# Reading a nanobody interface with CutA, residue by residue

The target was the divalent-cation tolerance protein CutA.

Target sequence: MRVKVKTNIVILWYSLCGEPMLPYVVVMVTVANRDEALKIVRSLLKERLIACANIVGPISSIFWWKGKIEEASEFLVFMKSRENHFERLSERVMEIHSYEVPEIIAVPIIKGSQPYLEWLGDSLQK

Starting nanobody, numbered sequentially along the chain: EVQLLESGGGEVQPGGSLRLSCAASGFTISEYAMSWYRQAPGKQREWVSVILTSGSTFYAESVKGRFTISRDNAKNTLYLQMSSLRAEDTAVYYCTSRKKGGRGYPDNEEYWGQGTLVTVKP

Folding the sequences together gives this model.
Amino acid sequence: MRVKVKTNIVILWYSLCGEPMLPYVVVMVTVANRDEALKIVRSLLKERLIACANIVGPISSIFWWKGKIEEASEFLVFMKSRENHFERLSERVMEIHSYEVPEIIAVPIIKGSQPYLEWLGDSLQK
Amino acid sequence: EVQLLESGGGEVQPGGSLRLSCAASGFTISEYAMSWYRQAPGKQREWVSVILTSGSTFYAESVKGRFTISRDNAKNTLYLQMSSLRAEDTAVYYCTSRKKGGRGYPDNEEYWGQGTLVTVKP
């Protein structure tokens, strides 16, 4: 059962028992190299737009680009943040990122350990 | 040779307006992401705004609704229209250019101007 919340144009999925979904997300960003990943992560940490990040790579990326299938070696960045920070986070990544159309997506955190979730909330801008 | 030359800075009263200009030479600004940054005395440099090659614009939260970035491709010039200025907007403002690429084509060019001082009087 899902309840749509209109205030602040935030659409949240609620449990069947009516509990609101957690306000936290994992934001995934793909970058060309580790130095770029570090630049993005450090800037977002300083601004308290993320609580932490994991940098994974190198990875093999395969994707459609201008009508052709292309390959690249990239790095994947997983960042923990608050859902309502996503727009500001995205705008900052767009400025820093070396790609014109960077991959910036968010996945909801549906559960987490209580001490970790408390730390996560305390690490972010209010 | 690449040059970015900012102008339009000066002193202004709170609530006032200024328009900064950045004349670019040595490259075509419509092919680059063009940005404004600022640095207040004793503070770290902070991003203000960007206009992408697509024409899409983005702003730092602190200036959203008060500042407008734009470009004139015929004059090869970037602008920052600043309004409702506040004391915290006092800073040296820098014009920057950055060649962004497609996925798998990282940029390799970044240029900075010398800066222009904006002072908002108390």

Every structure and outcome described here was computed, and none was measured in an experiment.

## CDR3 beside a target helix and strands

The first variant, R98->P in the nanobody's CDR3 loop, was predicted to weaken binding. R98 had hydrogen-bonded to the backbone of target I96, at the end of a helix, while lying near the like charge of target K39. Proline cannot donate that bond, and the variant had no reliable modelled pose. The starting design remained the parent sequence, the best so far and the basis for the next mutation.

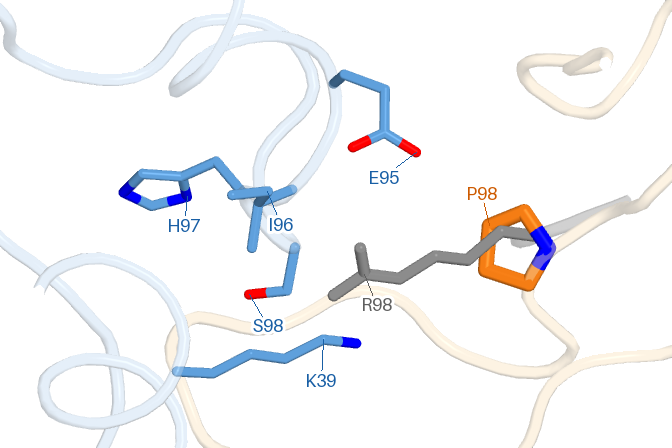
R98->P laid onto the parent's pose near target K39 and I96, with the old side chain gray, the new one orange and target residues blue. In every panel, a dashed line is a polar contact in that particular model; the text follows the consensus of the predictions, so the two can differ.

R98->N was also expected to hurt. Asparagine can donate hydrogen bonds, but it is neutral and may be too short to reach the target's I96 backbone. Its own contacts could not be assigned with confidence.

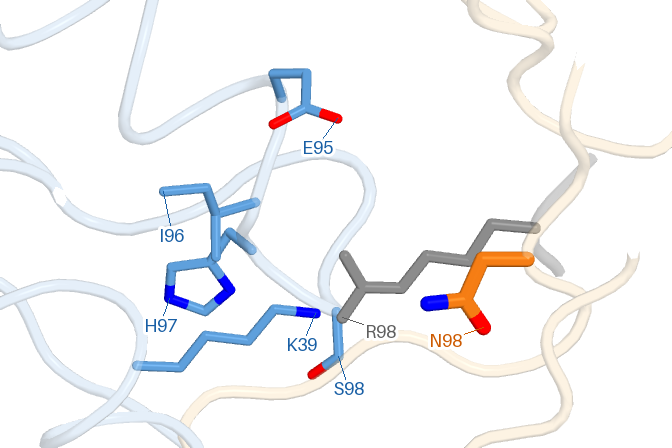
R98->N overlaid on the parent's pose beside target K39, E95 and I96.

Farther along CDR3, the predicted effect of R103->M was negative. The arginine had rested against target F63, E74 and Y99 and formed salt bridges with target E74 and E103. Methionine is long but uncharged, so lost charge pairing is a likely cause, although the variant's placement was uncertain.

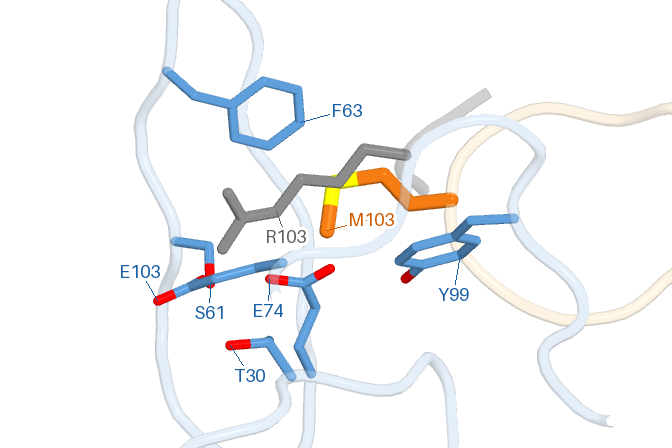
R103->M overlaid on the parent's pose among target F63, E74, Y99 and E103.

R103->W was computed to be unfavorable too, and gave no trustworthy pose. Tryptophan might seem a good partner for target F63 and Y99, but an aromatic ring apparently could not replace arginine's pairing with the nearby glutamates.

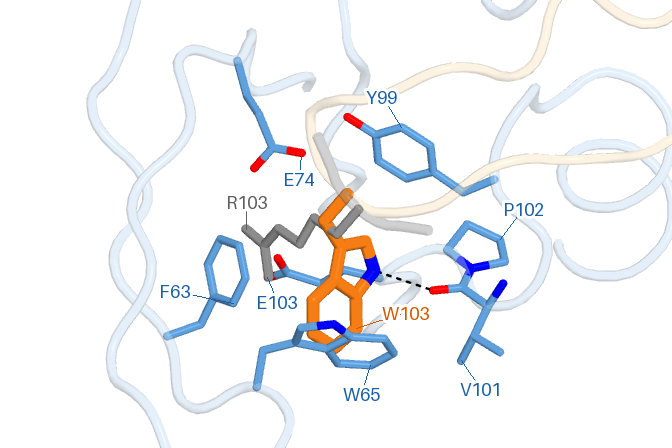
R103->W with target F63, W65, E74, Y99 and E103.

## The edge of CDR2 and the length of CDR3

In CDR2, L52->N was predicted to diminish binding. Leucine had only grazed target M94 and E100, and the asparagine variant could not be placed reliably. Such faint contacts do not explain the loss.

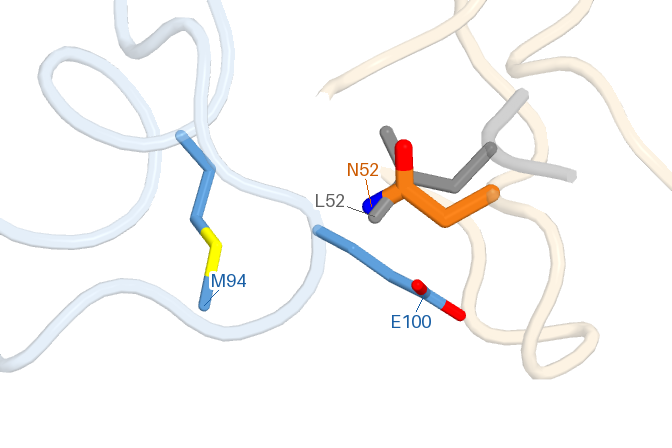
L52->N beside target M94 and E100.

Back in CDR3, G104->N had a negative predicted effect. The glycine backbone had hydrogen-bonded to target Y99, while the variant's binding geometry was unresolved. Glycine permits unusual backbone angles and takes little room, and either property may have mattered here.

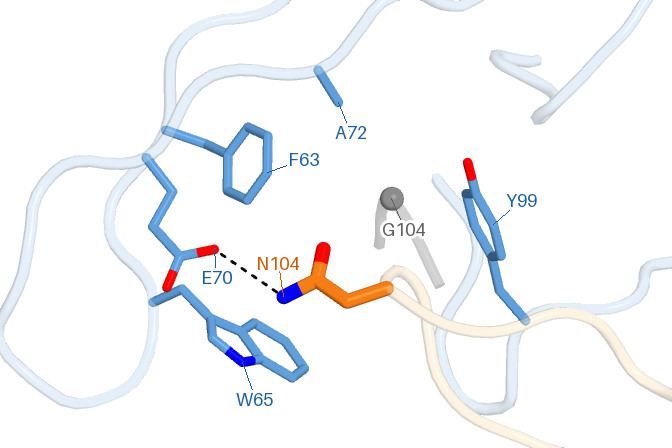
G104->N near target F63, W65 and Y99.

R98->A was expected to hurt binding. Alanine removed the positive charge near target K39, but also the group that had bonded to target I96, and no dependable pose emerged. Relieving the repulsion was apparently not worth giving up a long, charged side chain.

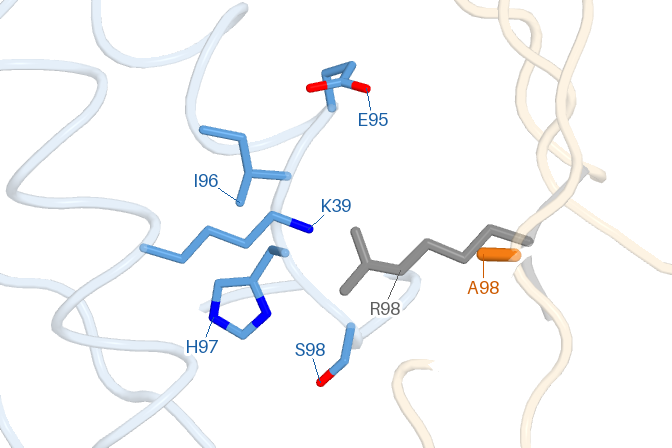
R98->A laid onto the parent's pose near target K39, E95 and I96.

D107->G, also in CDR3, was predicted to strengthen binding. Aspartate and glycine each merely brushed target S98, so direct contacts do not account for the gain. Removing a negative charge near a glutamate-rich surface may have helped, as may a more flexible backbone. This variant became the parent sequence.

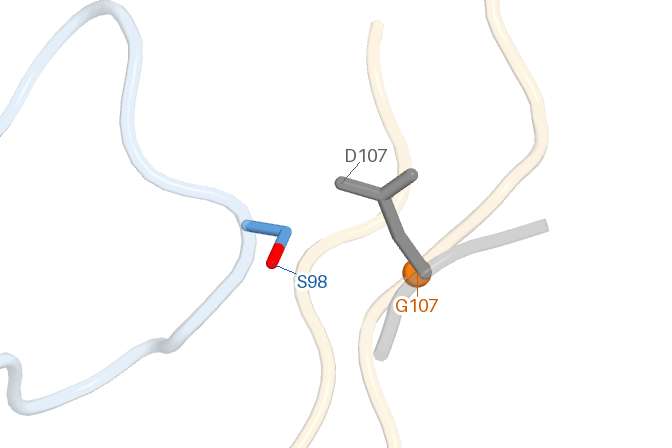
D107->G next to target S98.

## CDR3 against the aromatic and acidic patch

On the new parent, R103->N was computed to be strongly unfavorable. The model offered no credible arrangement to replace arginine's packing on target F63 and Y99 or its salt bridges with target E74 and E103. Together with methionine and tryptophan, the short, neutral asparagine suggested that this position needs both reach and positive charge.

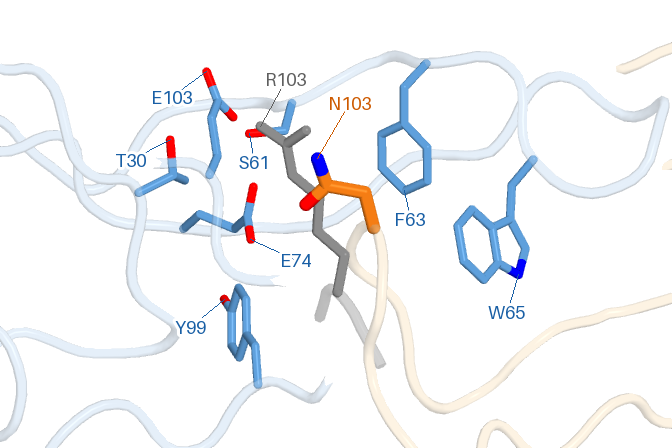
R103->N among target F63, E74, Y99 and E103.

One residue earlier, G102->R was predicted to boost binding greatly. Glycine had made only glancing contact with target Y99, whereas arginine lay against target W65 and formed a salt bridge with target E70. Its flat, charged tip probably suits a site where an aromatic ring sits beside an acid. The mutation joined G107 in the parent sequence.

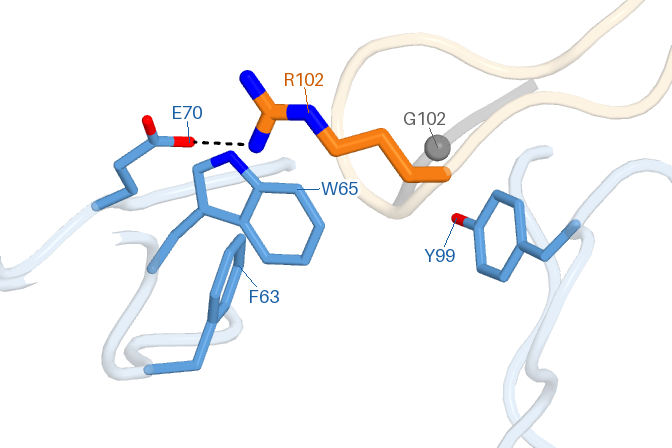
G102->R with target W65, E70 and Y99.

## Along the target helix

The predicted effect of R98->K was positive. In the parent, arginine hydrogen-bonded to the backbones of target E95 and I96 but still sat close to target K39. Lysine kept the E95 backbone bond, gave up the one to I96, gained a salt bridge with E95 and no longer crowded K39.

Unlike proline, asparagine and alanine, lysine preserved length and positive charge, and its smaller tip seemed to position that charge better. K98 was carried forward.

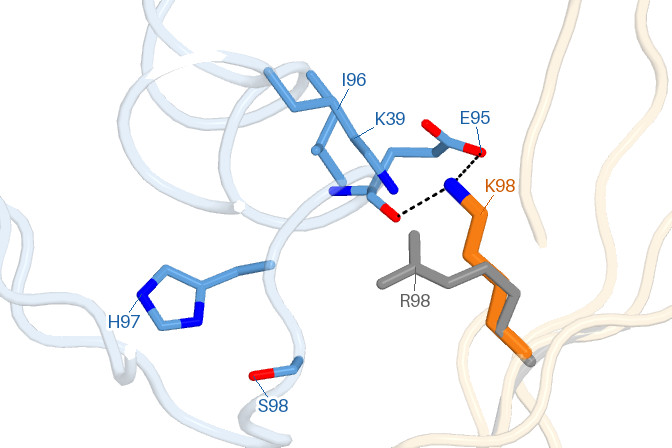
R98->K beside target K39, E95 and I96.

In CDR2, F58->L was expected to weaken binding. Both side chains packed against target E91 and M94, so the contact partners alone do not explain the difference. The broader phenylalanine ring may have covered this face of the helix more fully.

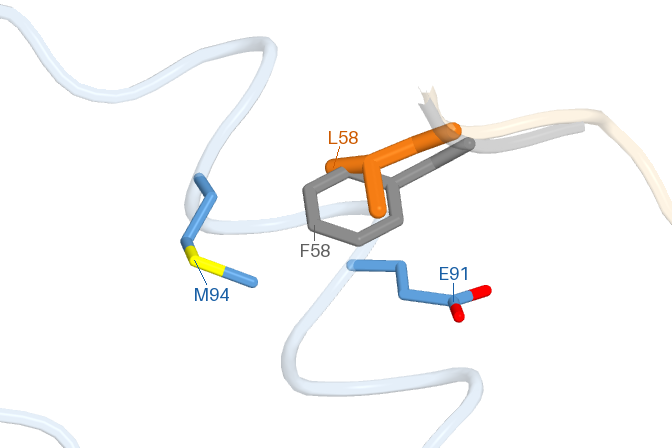
F58->L against target E91 and M94.

## CDR3 across the target's loops and strands

G107->I was predicted to diminish binding sharply. In the current parent, G107 made a backbone-to-backbone hydrogen bond with target S98, a residue that isoleucine hardly reached. Elsewhere, nanobody K98 lost its salt bridge with target E95, although nanobody G104 gained a backbone hydrogen bond to target Y99.

These shifts suggest that the branched side chain rearranged the loop. Since glycine also outperformed aspartate, small size or backbone freedom probably mattered at this position.

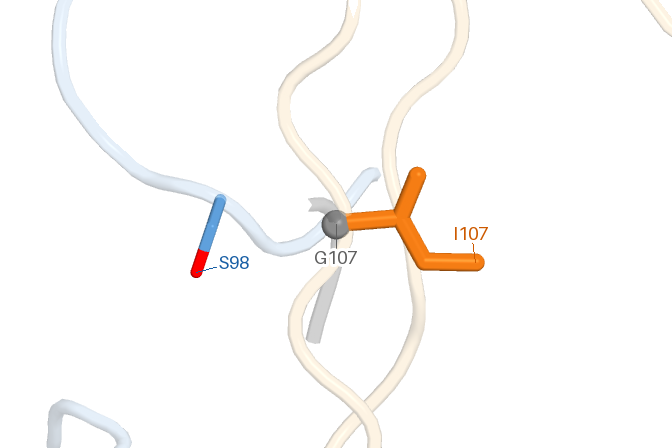
G107->I next to target S98.

For the neighboring mutation P106->L, the predicted effect was strongly negative. Proline had nestled against target A32 and Y99, and the leucine variant had no well-defined pose. Both residues are nonpolar, so the proline ring's compact shape or its restraint on the backbone may have been what counted.

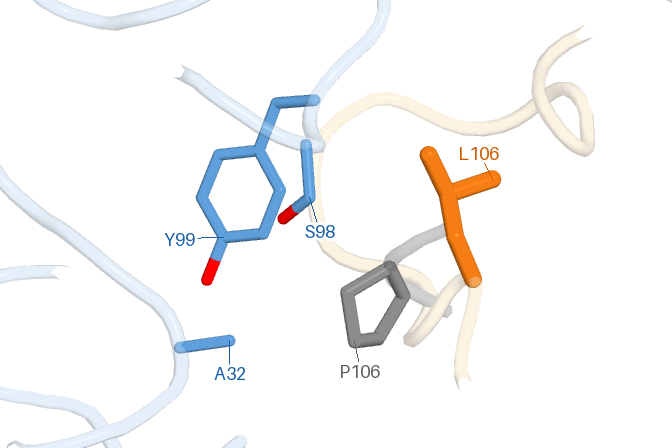
P106->L near target A32, S98 and Y99.

G101->D was computed to be highly unfavorable. Glycine had hydrogen-bonded through its backbone to the backbones of target S98 and E100. The variant could not be positioned with confidence, but such a close approach probably left little room for a side chain, especially an acidic one near target E100.

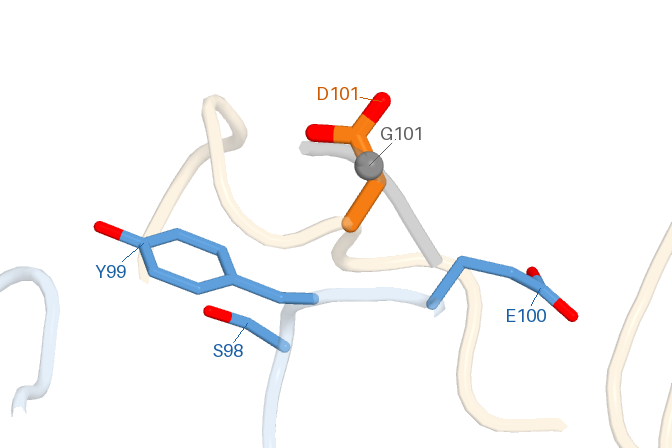
G101->D overlaid on the parent's pose beside target S98, Y99 and E100.

R102->I was expected to hurt binding severely, and its modelled placement was unreliable. Isoleucine cannot form arginine's salt bridge with target E70, and its short, branched shape may lie less well against target W65. Hydrophobicity alone did not appear to satisfy this patch.

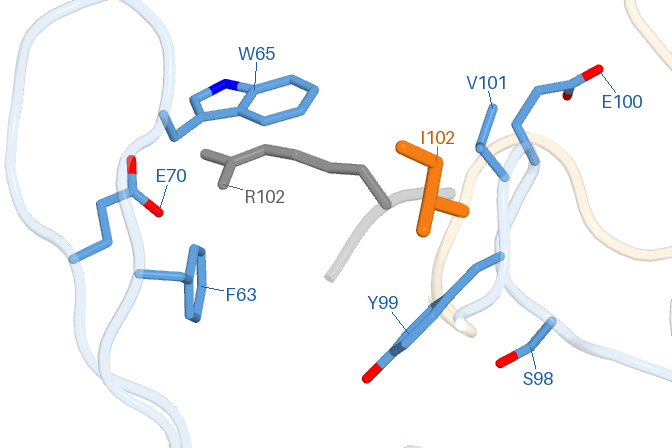
R102->I laid onto the parent's pose near target F63, W65 and E70.

## The whole interface

The best design combined R98->K/G102->R/D107->G, all in CDR3. It was predicted to bind far better than the starting nanobody, and its interface was modelled with confidence.

Final sequence: EVQLLESGGGEVQPGGSLRLSCAASGFTISEYAMSWYRQAPGKQREWVSVILTSGSTFYAESVKGRFTISRDNAKNTLYLQMSSLRAEDTAVYYCTSKKKGRRGYPGNEEYWGQGTLVTVKP

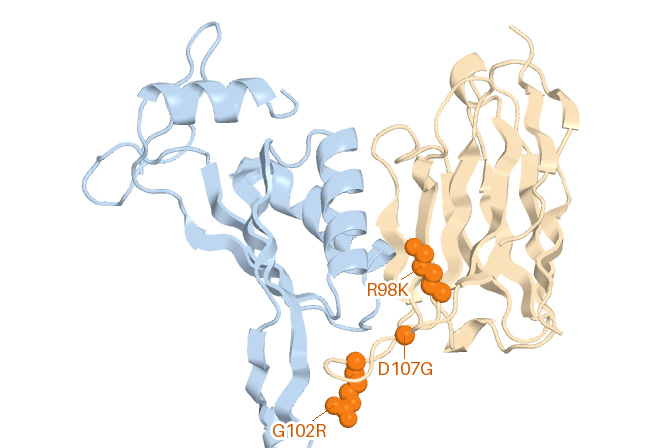
The final complex, with CutA pale blue, the nanobody pale orange and the side chains that differ from the start as orange spheres.

Against this acidic face of CutA, the predictions favored long, positive side chains in CDR3. Arginine suited binder positions 102 and 103, where it could rest on aromatic rings while pairing with glutamates. Lysine suited position 98, reaching target E95 without crowding target K39.

They also favored glycine at binder positions 101, 104 and 107 and proline at 106, probably because these let CDR3 fit closely against the target's S98 to E100 loop. In CDR2, phenylalanine was preferred to leucine at 58, and leucine to asparagine at 52.

Other modelled contacts were never varied. Binder K100 hydrogen-bonded to the backbone at the end of the target helix, while binder S35, Y37, W47 and V50 surrounded target E95. Binder K64 and E110 formed salt bridges with target E91 and K39, respectively.

The predictions argued against neutral replacements at binder positions 98, 102 and 103, even hydrophobic ones, and against adding bulk or negative charge where CDR3 meets the target backbone to backbone.